The starting design is a nanobody that sits against a bacterial helix-turn-helix domain-containing protein, holding it mainly through CDR2 and CDR3.

Target sequence: MGGDDILKCKIKNSELAKENIALQGLTQVEFSVIIGISNSYLSQVLNGKRTCKSSTAKKIADALHSDIKTQFNVFDYGVE

Starting nanobody: QLQLVESGGGLVQPGGSLRLSCEASGFTFSDSVMAWYRQAPGKQRELVAFINSNLRIVYADSVKGRFTISRDNAKNTVYLQMNSLRPEDTAIYYCAKYYFDSRGRLYRYWGKGTPVTVSS

A model of the two together, with the target as the first chain:
Amino acid sequence: MGGDDILKCKIKNSELAKENIALQGLTQVEFSVIIGISNSYLSQVLNGKRTCKSSTAKKIADALHSDIKTQFNVFDYGVE
Amino acid sequence: QLQLVESGGGLVQPGGSLRLSCEASGFTFSDSVMAWYRQAPGKQRELVAFINSNLRIVYADSVKGRFTISRDNAKNTVYLQMNSLRPEDTAIYYCAKYYFDSRGRLYRYWGKGTPVTVSS
Repeated sequence: MGGDDILKCKIKNSELAKENIALQGLTQVEFSVIIGISNSYLSQVLNGKRTCKSSTAKKIADALHSDIKTQFNVFDYGVE
Repeated sequence: QLQLVESGGGLVQPGGSLRLSCEASGFTFSDSVMAWYRQAPGKQRELVAFINSNLRIVYADSVKGRFTISRDNAKNTVYLQMNSLRPEDTAIYYCAKYYFDSRGRLYRYWGKGTPVTVSS
């Protein structure tokens, strides 16, 4: 039952997400280390160059005191 | 309960050194992300350095090569070795712990701060 990988999320507004990180007083590298994902992966996600799992999107959004639907477009299907 | 107690601040001449300590209690220190911040008069509090549980370290550009962050998990202590101090390093230095609430929102817990003055 591998249903947890079906939803994919793509950043809505790269500049908003980067601004929210900066308003916490953090660089992107610092944020990536704090939330425990690689900086290169975070960079690709924040710049809209790749989608991420809903679990990753939730981790990013929650750490920024936001929510998935504010920060991401959510697609109800697996990676194709 | 959660406490962060900084020590080691003081008055020092330019070019001098100080070692700050932050003794922590009330949480599992070895799993934590610990940081040093500083706040000069009239300025916003800024990151100096942090160290995560896997010993990954980040420094602000202004302190690279002069400051060293380290941790001793057996003593629940994080250190900041400050060498080649300059007048612009004058600030109150704060120890901080990053944490996530039950929803995963990122917060910082601050110590009381220890003042550092660098003057000739």

Residues are numbered sequentially along each chain, not by an antibody scheme. The binder's CDR2 and framework Leu47 cover the target helix bearing Glu30, Val33 and Ile34. CDR3 lies over target Ile34 and Ile35, reaches Gln24 and Leu26, and runs alongside Asp62 to Ser66. Every structure and effect on binding described here is a computed estimate, plausible but unmeasured.

## Leu106→Trp

CDR3 Leu106 rests on target Ile34 and Ala63, and its backbone hydrogen-bonds to Ala63 and His65. What does Leu106→Trp do?

It is predicted to impair binding, so the starting design stays. No reliable pose emerges, perhaps because the indole is too bulky to fit while those backbone bonds hold.

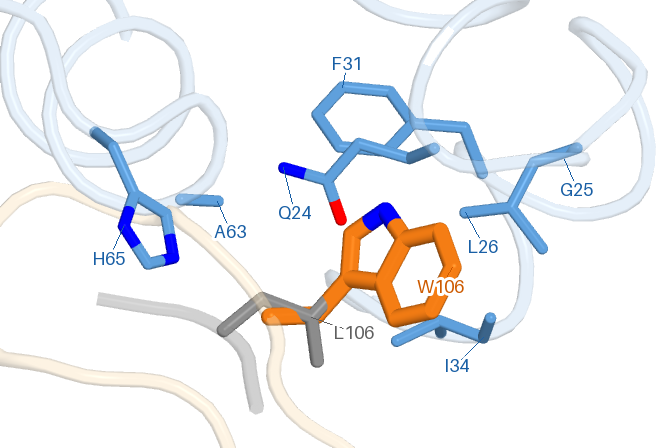
Leu106→Trp laid onto the earlier pose near target Ile34, Ala63 and His65, with the old side chain gray, the new one orange and target residues blue. Throughout, dashed lines are the polar contacts of just the one model drawn; some don't hold up in repeat predictions, and the text doesn't count them.

## Val33→Thr

The binder's own Val33, in CDR1, only grazes target Ile34. How does Val33→Thr fare?

It outperforms the start in silico and is carried forward. Binder Thr33 makes no steady contact, while Arg108 gains a hydrogen bond to target Gln24 and Asn52 eases off target Val33. These shifts do not clearly explain the gain.

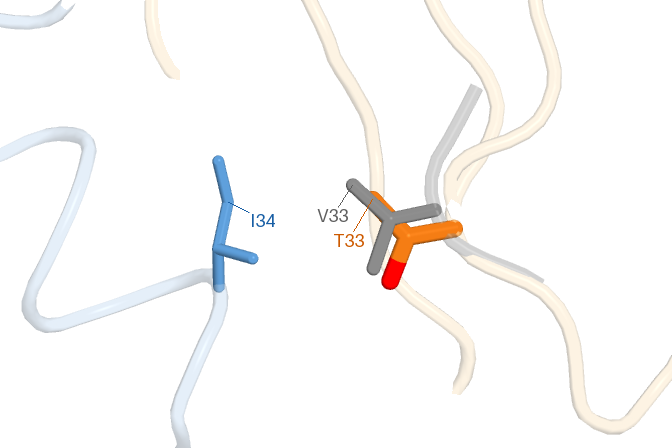
Binder Val33→Thr beside target Ile34.

## Val58→Asn, Arg103→His, Gly104→Lys

CDR2 Val58 touches target Glu30 and Val33. In CDR3, Arg103 forms a salt bridge with target Asp62 and bonds to the Ser66 backbone, while Gly104 pairs backbones with Ala63. What follows from Val58→Asn, Arg103→His and Gly104→Lys together?

The result is a large predicted loss against the best design so far, with no dependable pose. Losing the salt bridge or glycine's flexibility could contribute, but the effects cannot be separated.

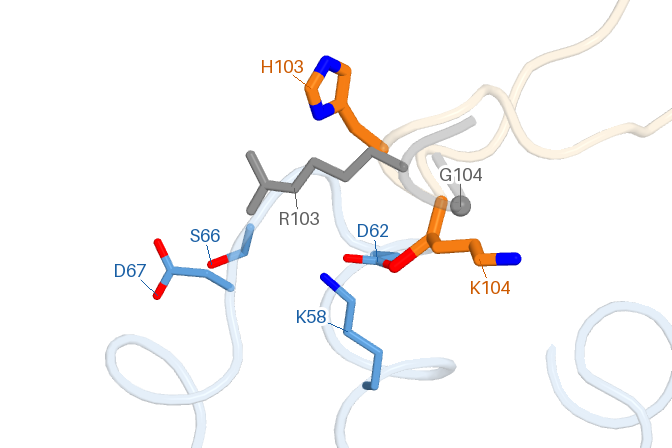
Gly104→Lys and Arg103→His near target Lys58, Asp62 and Ser66.

## Asn52→Leu, Arg56→Lys, Leu106→Phe

In CDR2, Asn52 brushes target Val33 and Arg56 leans on it, while CDR3 Leu106 covers target Ile34 and Ala63. What happens with Asn52→Leu, Arg56→Lys and Leu106→Phe?

The trio is predicted to destabilize the complex severely, leaving the binder's position uncertain. Phenylalanine may crowd its site, as tryptophan seems to, though either CDR2 mutation could share the blame.

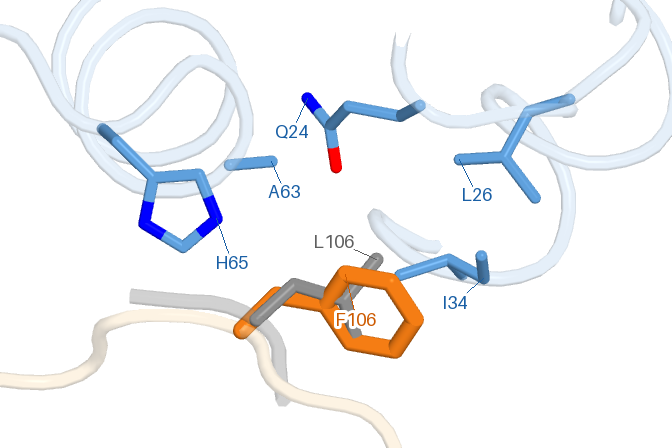
Leu106→Phe among target Leu26, Ile34, Ala63 and His65.

## Asn54→Gly

CDR2 Asn54 has no lasting contact with the target. What is the effect of Asn54→Gly?

This variant underperforms the best design so far in silico. Glycine makes no steady contact either, so contacts offer no explanation, although a looser loop is one possibility.

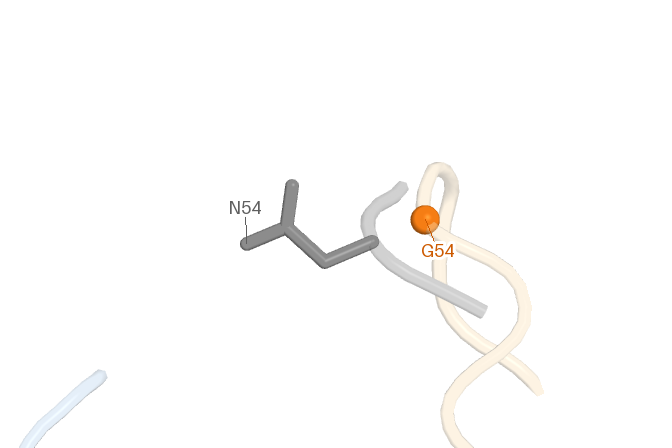
Asn54→Gly, with no target residue close enough to draw.

## Arg56→Asp, Arg103→Ser, Arg108→Leu

CDR2 Arg56 meets target Val33, while CDR3 Arg103 engages target Asp62 and Ser66, and CDR3 Arg108 hydrogen-bonds to target Gln24. How do Arg56→Asp, Arg103→Ser and Arg108→Leu perform?

They are predicted to impair binding greatly, and no convincing pose remains. Removing these arginines sacrifices reach, hydrogen-bond donors and positive charge, any of which might matter.

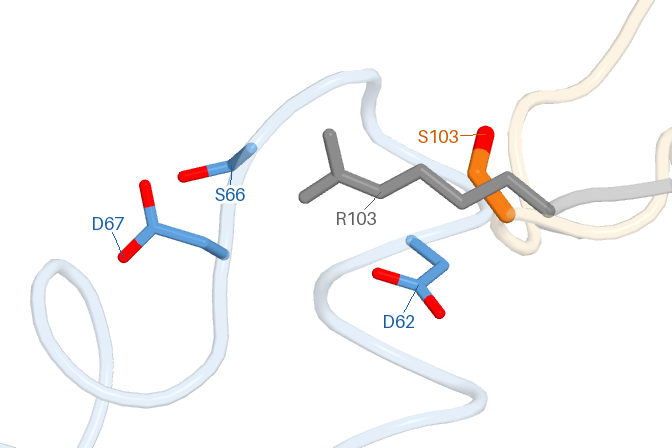
Arg103→Ser superimposed on the earlier pose, near target Asp62, Ser66 and Asp67.

## Leu55→Gly, Arg56→Asp, Arg103→Ser

CDR2 Leu55 has no steady partner, whereas binder Arg56 touches target Val33 and binder Arg103 holds target Asp62 and Ser66. What comes of Leu55→Gly, Arg56→Asp and Arg103→Ser?

A large predicted loss follows, without a trustworthy pose. Binder Arg108 is intact here, which suggests that keeping it cannot offset these mutations.

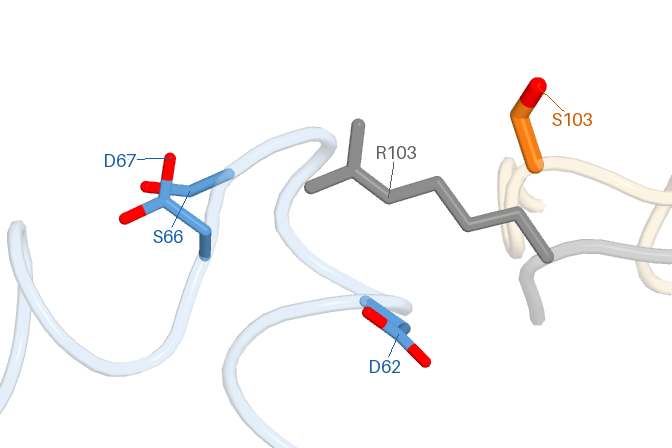
Arg103→Ser beside target Asp62, Ser66 and Asp67.

## Arg105→Lys

CDR3 Arg105 lies against target His65. How does the complex respond to Arg105→Lys?

The mutation is predicted to destabilize it sharply, and the binder cannot be placed with confidence. Since lysine keeps the charge, arginine's flat guanidinium group may be what suits the histidine ring.

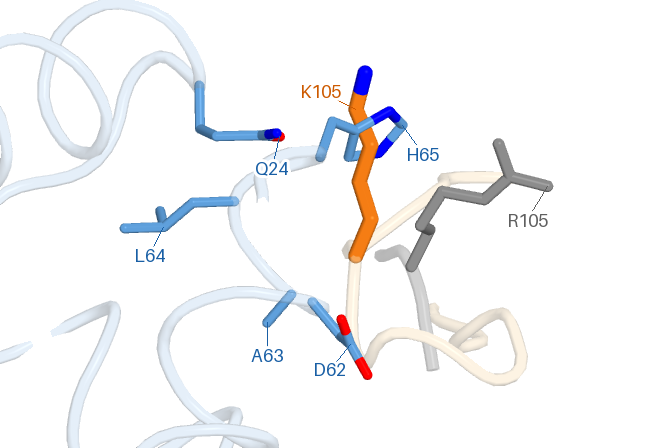
Arg105→Lys overlaid on the earlier pose, near target Gln24, Leu64 and His65.

## Phe100→Ile

CDR3 Phe100 covers target Ile34 and Ile35. Where does Phe100→Ile leave the design?

It underperforms by a wide margin in silico, with no settled pose. Isoleucine is also hydrophobic, but its shorter, branched side chain probably cannot span the patch as the ring does.

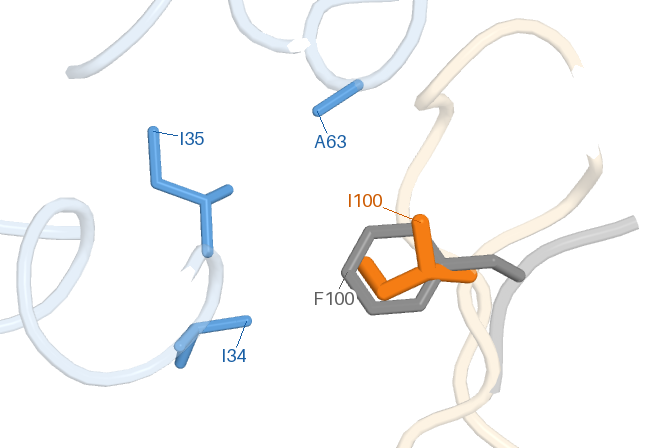
Phe100→Ile laid onto the earlier pose, by target Ile34, Ile35 and Ala63.

## Phe50→Tyr, Arg103→Thr, Leu106→Lys

CDR2 Phe50 contacts target Glu30, Val33 and Ile34. In CDR3, Arg103 bonds to target Asp62 and Ser66, and Leu106 sits on target Ile34 and Ala63. What do Phe50→Tyr, Arg103→Thr and Leu106→Lys bring?

They bring a large predicted loss and an unresolved pose. A charged lysine on a nonpolar patch is a plausible cause, as is the missing salt bridge, but neither is isolated here.

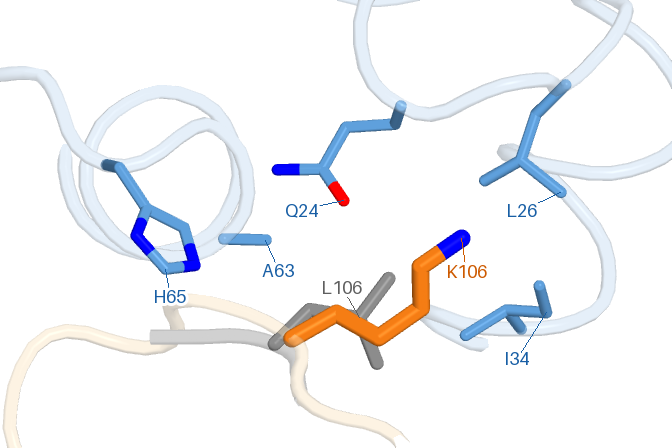
Leu106→Lys placed on the earlier pose, near target Ile34, Ala63 and His65.

## Arg103→Ser

CDR3 Arg103 pairs with target Asp62 and hydrogen-bonds to the Ser66 backbone. What does Arg103→Ser do alone?

It is predicted to impair binding severely, and no reliable pose is found. Serine is presumably too short to replace those contacts, and it lacks the charge. This mutation could therefore account for much of the loss in both earlier variants containing it.

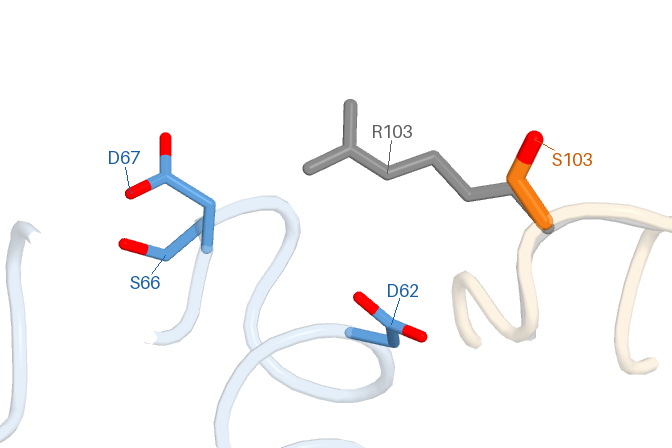
Arg103→Ser with target Asp62, Ser66 and Asp67.

## Arg108→Tyr

CDR3 Arg108 hydrogen-bonds to target Gln24, including its backbone. How does Arg108→Tyr compare with the best design so far?

The predicted loss is large, and the binder's placement is uncertain. A rigid ring tipped with a hydroxyl probably cannot reproduce the bonds of arginine's flexible, donor-rich side chain.

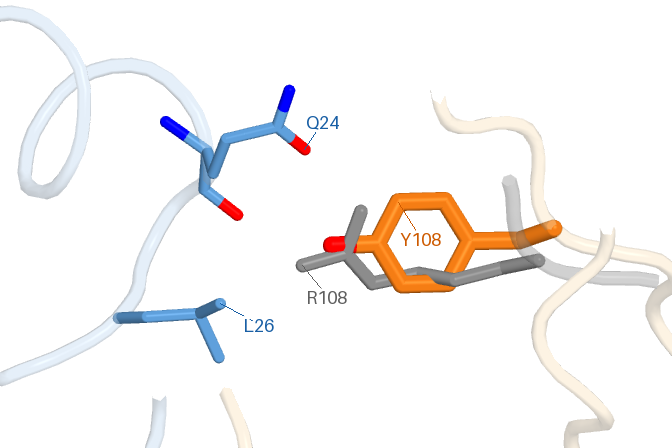
Arg108→Tyr overlaid on the earlier pose, beside target Gln24 and Leu26.

## Arg56→Asn

CDR2 Arg56 rests against target Val33. What results from Arg56→Asn?

The variant heavily underperforms in silico and has no dependable pose. Arginine's long aliphatic stem may give the valine a nonpolar surface that short, polar asparagine cannot supply.

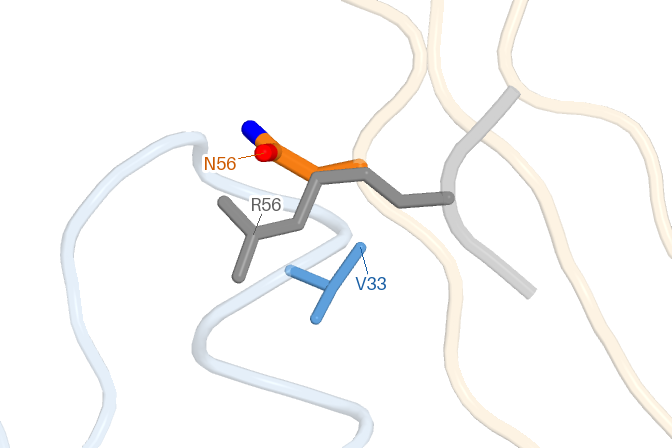
Arg56→Asn next to target Val33.

## Tyr107→Lys

CDR3 Tyr107 presses against target His65. What difference does Tyr107→Lys make?

It is predicted to destabilize the complex greatly, leaving no clear pose. As at binder position 105, a flat group gives way to lysine, hinting that this histidine favors planar neighbors.

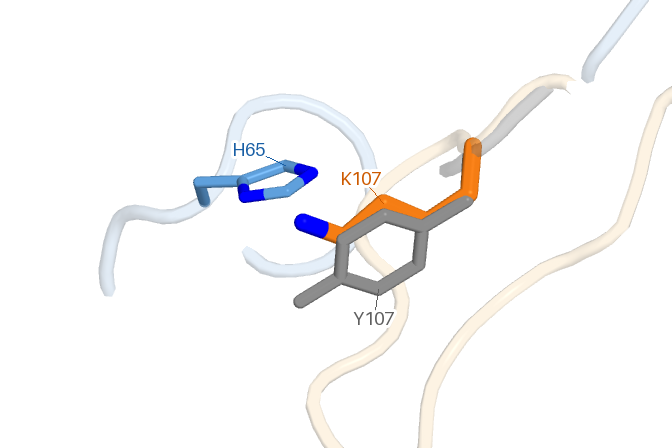
Tyr107→Lys superimposed on the earlier pose, beside target His65.

## Val58→Tyr, Tyr98→Met, Gly104→Thr

CDR2 Val58 meets target Glu30 and Val33. In CDR3, Tyr98 touches target Ile34, and Gly104 bonds to the backbone of target Ala63. How do Val58→Tyr, Tyr98→Met and Gly104→Thr fare?

Together they give a large predicted loss, with the pose in doubt. Branched threonine might distort the backbone at position 104, but added bulk at 58 or the lost ring at 98 could equally be responsible.

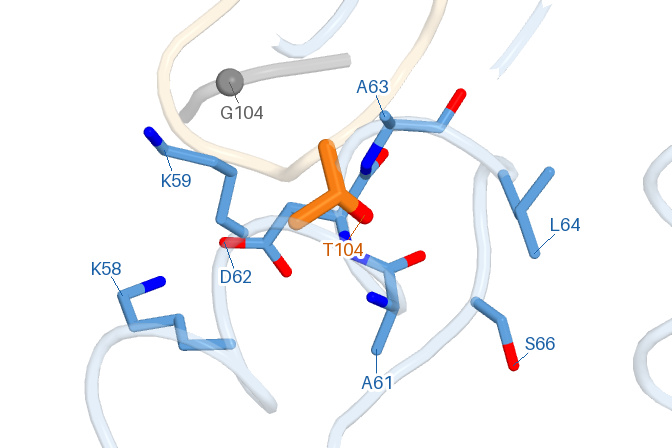
Gly104→Thr laid onto the earlier pose, near target Asp62, Ala63 and Leu64.

## Phe100→Arg

The ring of CDR3 Phe100 lies over target Ile34 and Ile35. What happens with Phe100→Arg?

The mutation is predicted to impair binding. The nanobody adopts a different pose, in which Arg100 hydrogen-bonds to the backbones of target Leu64 and His65. These bonds apparently do not repay the loss of the ring's hydrophobic packing.

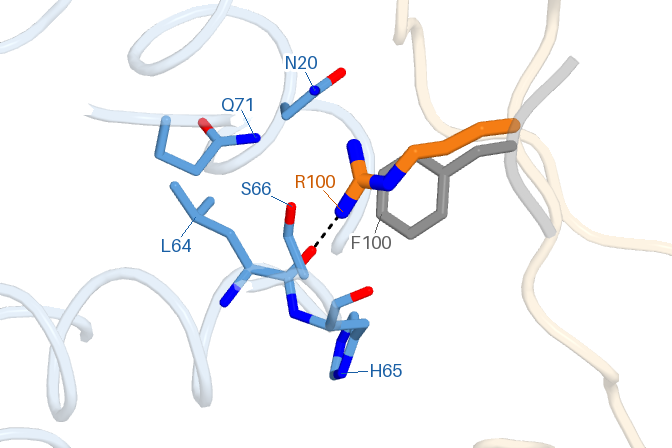
Phe100→Arg with the old binder laid onto the new pose, near target Leu64, His65 and Ser66.

## Tyr98→Asp

CDR3 Tyr98 leans on target Ile34. What is the outcome of Tyr98→Asp?

In silico, it drastically underperforms the best design so far and yields no credible pose. Aspartate likely both removes ring packing and puts a charge beside a hydrophobic surface.

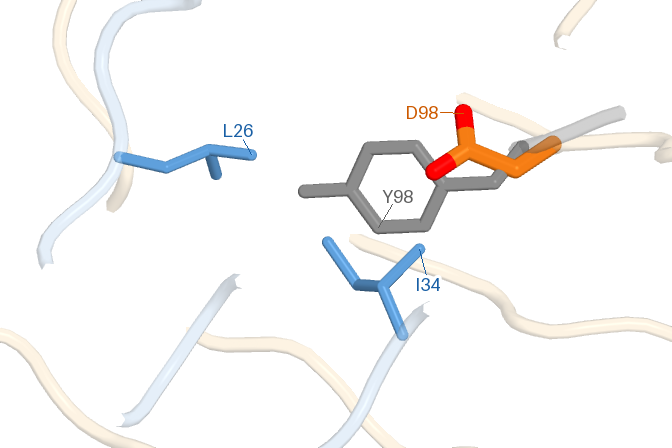
Tyr98→Asp overlaid on the earlier pose, by target Leu26 and Ile34.

## Asp31→Ser, Phe50→Val, Asn54→Gly

CDR1 Asp31 and CDR2 Asn54 lack steady contacts, while CDR2 Phe50 spans target Glu30, Val33 and Ile34. What do Asp31→Ser, Phe50→Val and Asn54→Gly do together?

They are predicted to stabilize the complex, and all three join Val33→Thr in the best design so far. Val50 touches only target Val33, and Ser31 and Gly54 have no steady partners. However, binder Thr33 now meets target Ile34, and binder Asn52 rests on target Val33 and hydrogen-bonds to its backbone. The smaller valine may let its neighbors settle onto the helix, but no single mutation can be credited, and Asn54→Gly alone is a predicted loss.

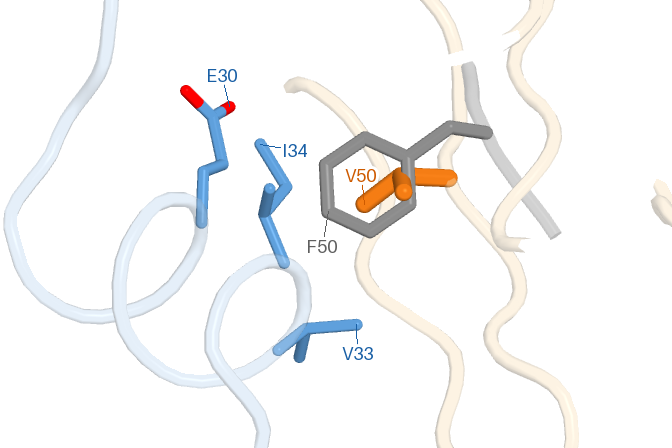
Phe50→Val facing target Glu30, Val33 and Ile34.

## Arg56→Trp, Val58→Ile, Arg103→His

CDR2 Arg56 now touches target Val33 and hydrogen-bonds to Ser32 and the backbones of Ser32 and Ile37. CDR2 Val58 contacts target Val29, Glu30 and Val33, while CDR3 Arg103 only skims target Lys58 and Asp62. What follows from Arg56→Trp, Val58→Ile and Arg103→His?

The combination is predicted to impair binding greatly. Trp56 lies on target Val33, Gly36, Ile37 and Ser38 without arginine's hydrogen bonds, Ile58 keeps valine's partners, and His103 grazes target Asp62. The lost bonds are a plausible cause, though the three mutations are not separated.

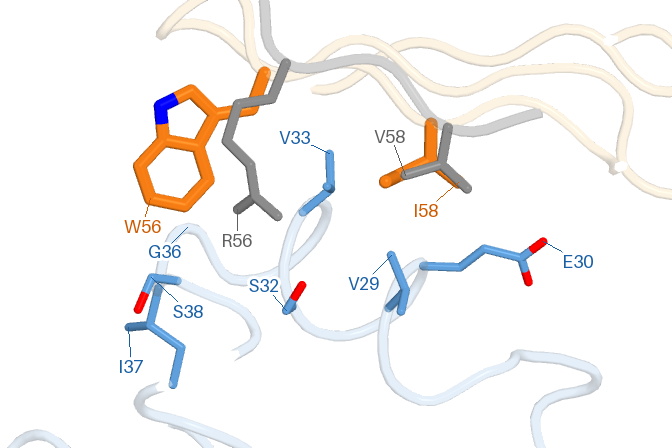
Arg56→Trp and Val58→Ile near target Val29, Glu30, Ser32, Val33 and Ile37.

## The best design and what the target favors

The best design overall carries Asp31→Ser, Val33→Thr, Phe50→Val and Asn54→Gly. It far outperforms the start in silico, and its interface is predicted with moderate confidence.

Final sequence: QLQLVESGGGLVQPGGSLRLSCEASGFTFSSSTMAWYRQAPGKQRELVAVINSGLRIVYADSVKGRFTISRDNAKNTVYLQMNSLRPEDTAIYYCAKYYFDSRGRLYRYWGKGTPVTVSS

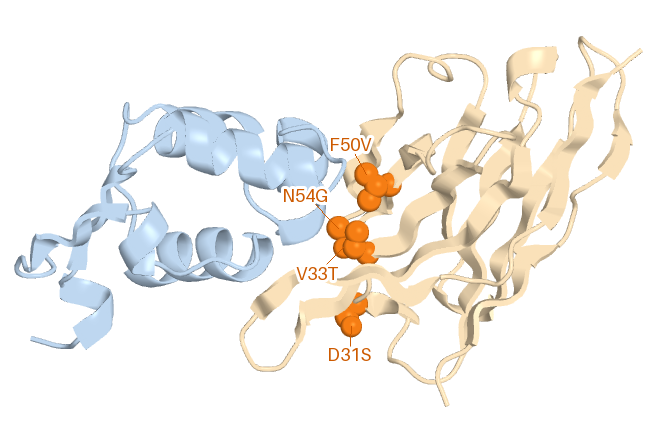
The whole final complex, with the target pale blue, the binder pale orange and side chains that differ from the start as orange spheres.

The predictions favor a binder that covers target Val33, Ile34 and Ile35 with nonpolar surface and pairs its backbone with target Ala63. In CDR3, that means aromatic rings at 98 and 100, leucine at 106 and probably glycine at 104. The flat groups of binder Arg105 and Tyr107 suit target His65, and binder Arg108 supplies hydrogen bonding to target Gln24. Binder Arg103 also appears worth keeping, although its salt bridge is absent from the final model.

Against the helix bearing target Val33, the predictions favor a long arginine at binder position 56, supported by Leu47, Asn52 and Val58. Compact residues fit at 33 and 50, with Val50 tested only alongside Ser31 and Gly54. They disfavor shortening the interface arginines, putting lysine beside target His65, bringing charge onto the hydrophobic patch, and replacing binder Leu106 with a bulky ring.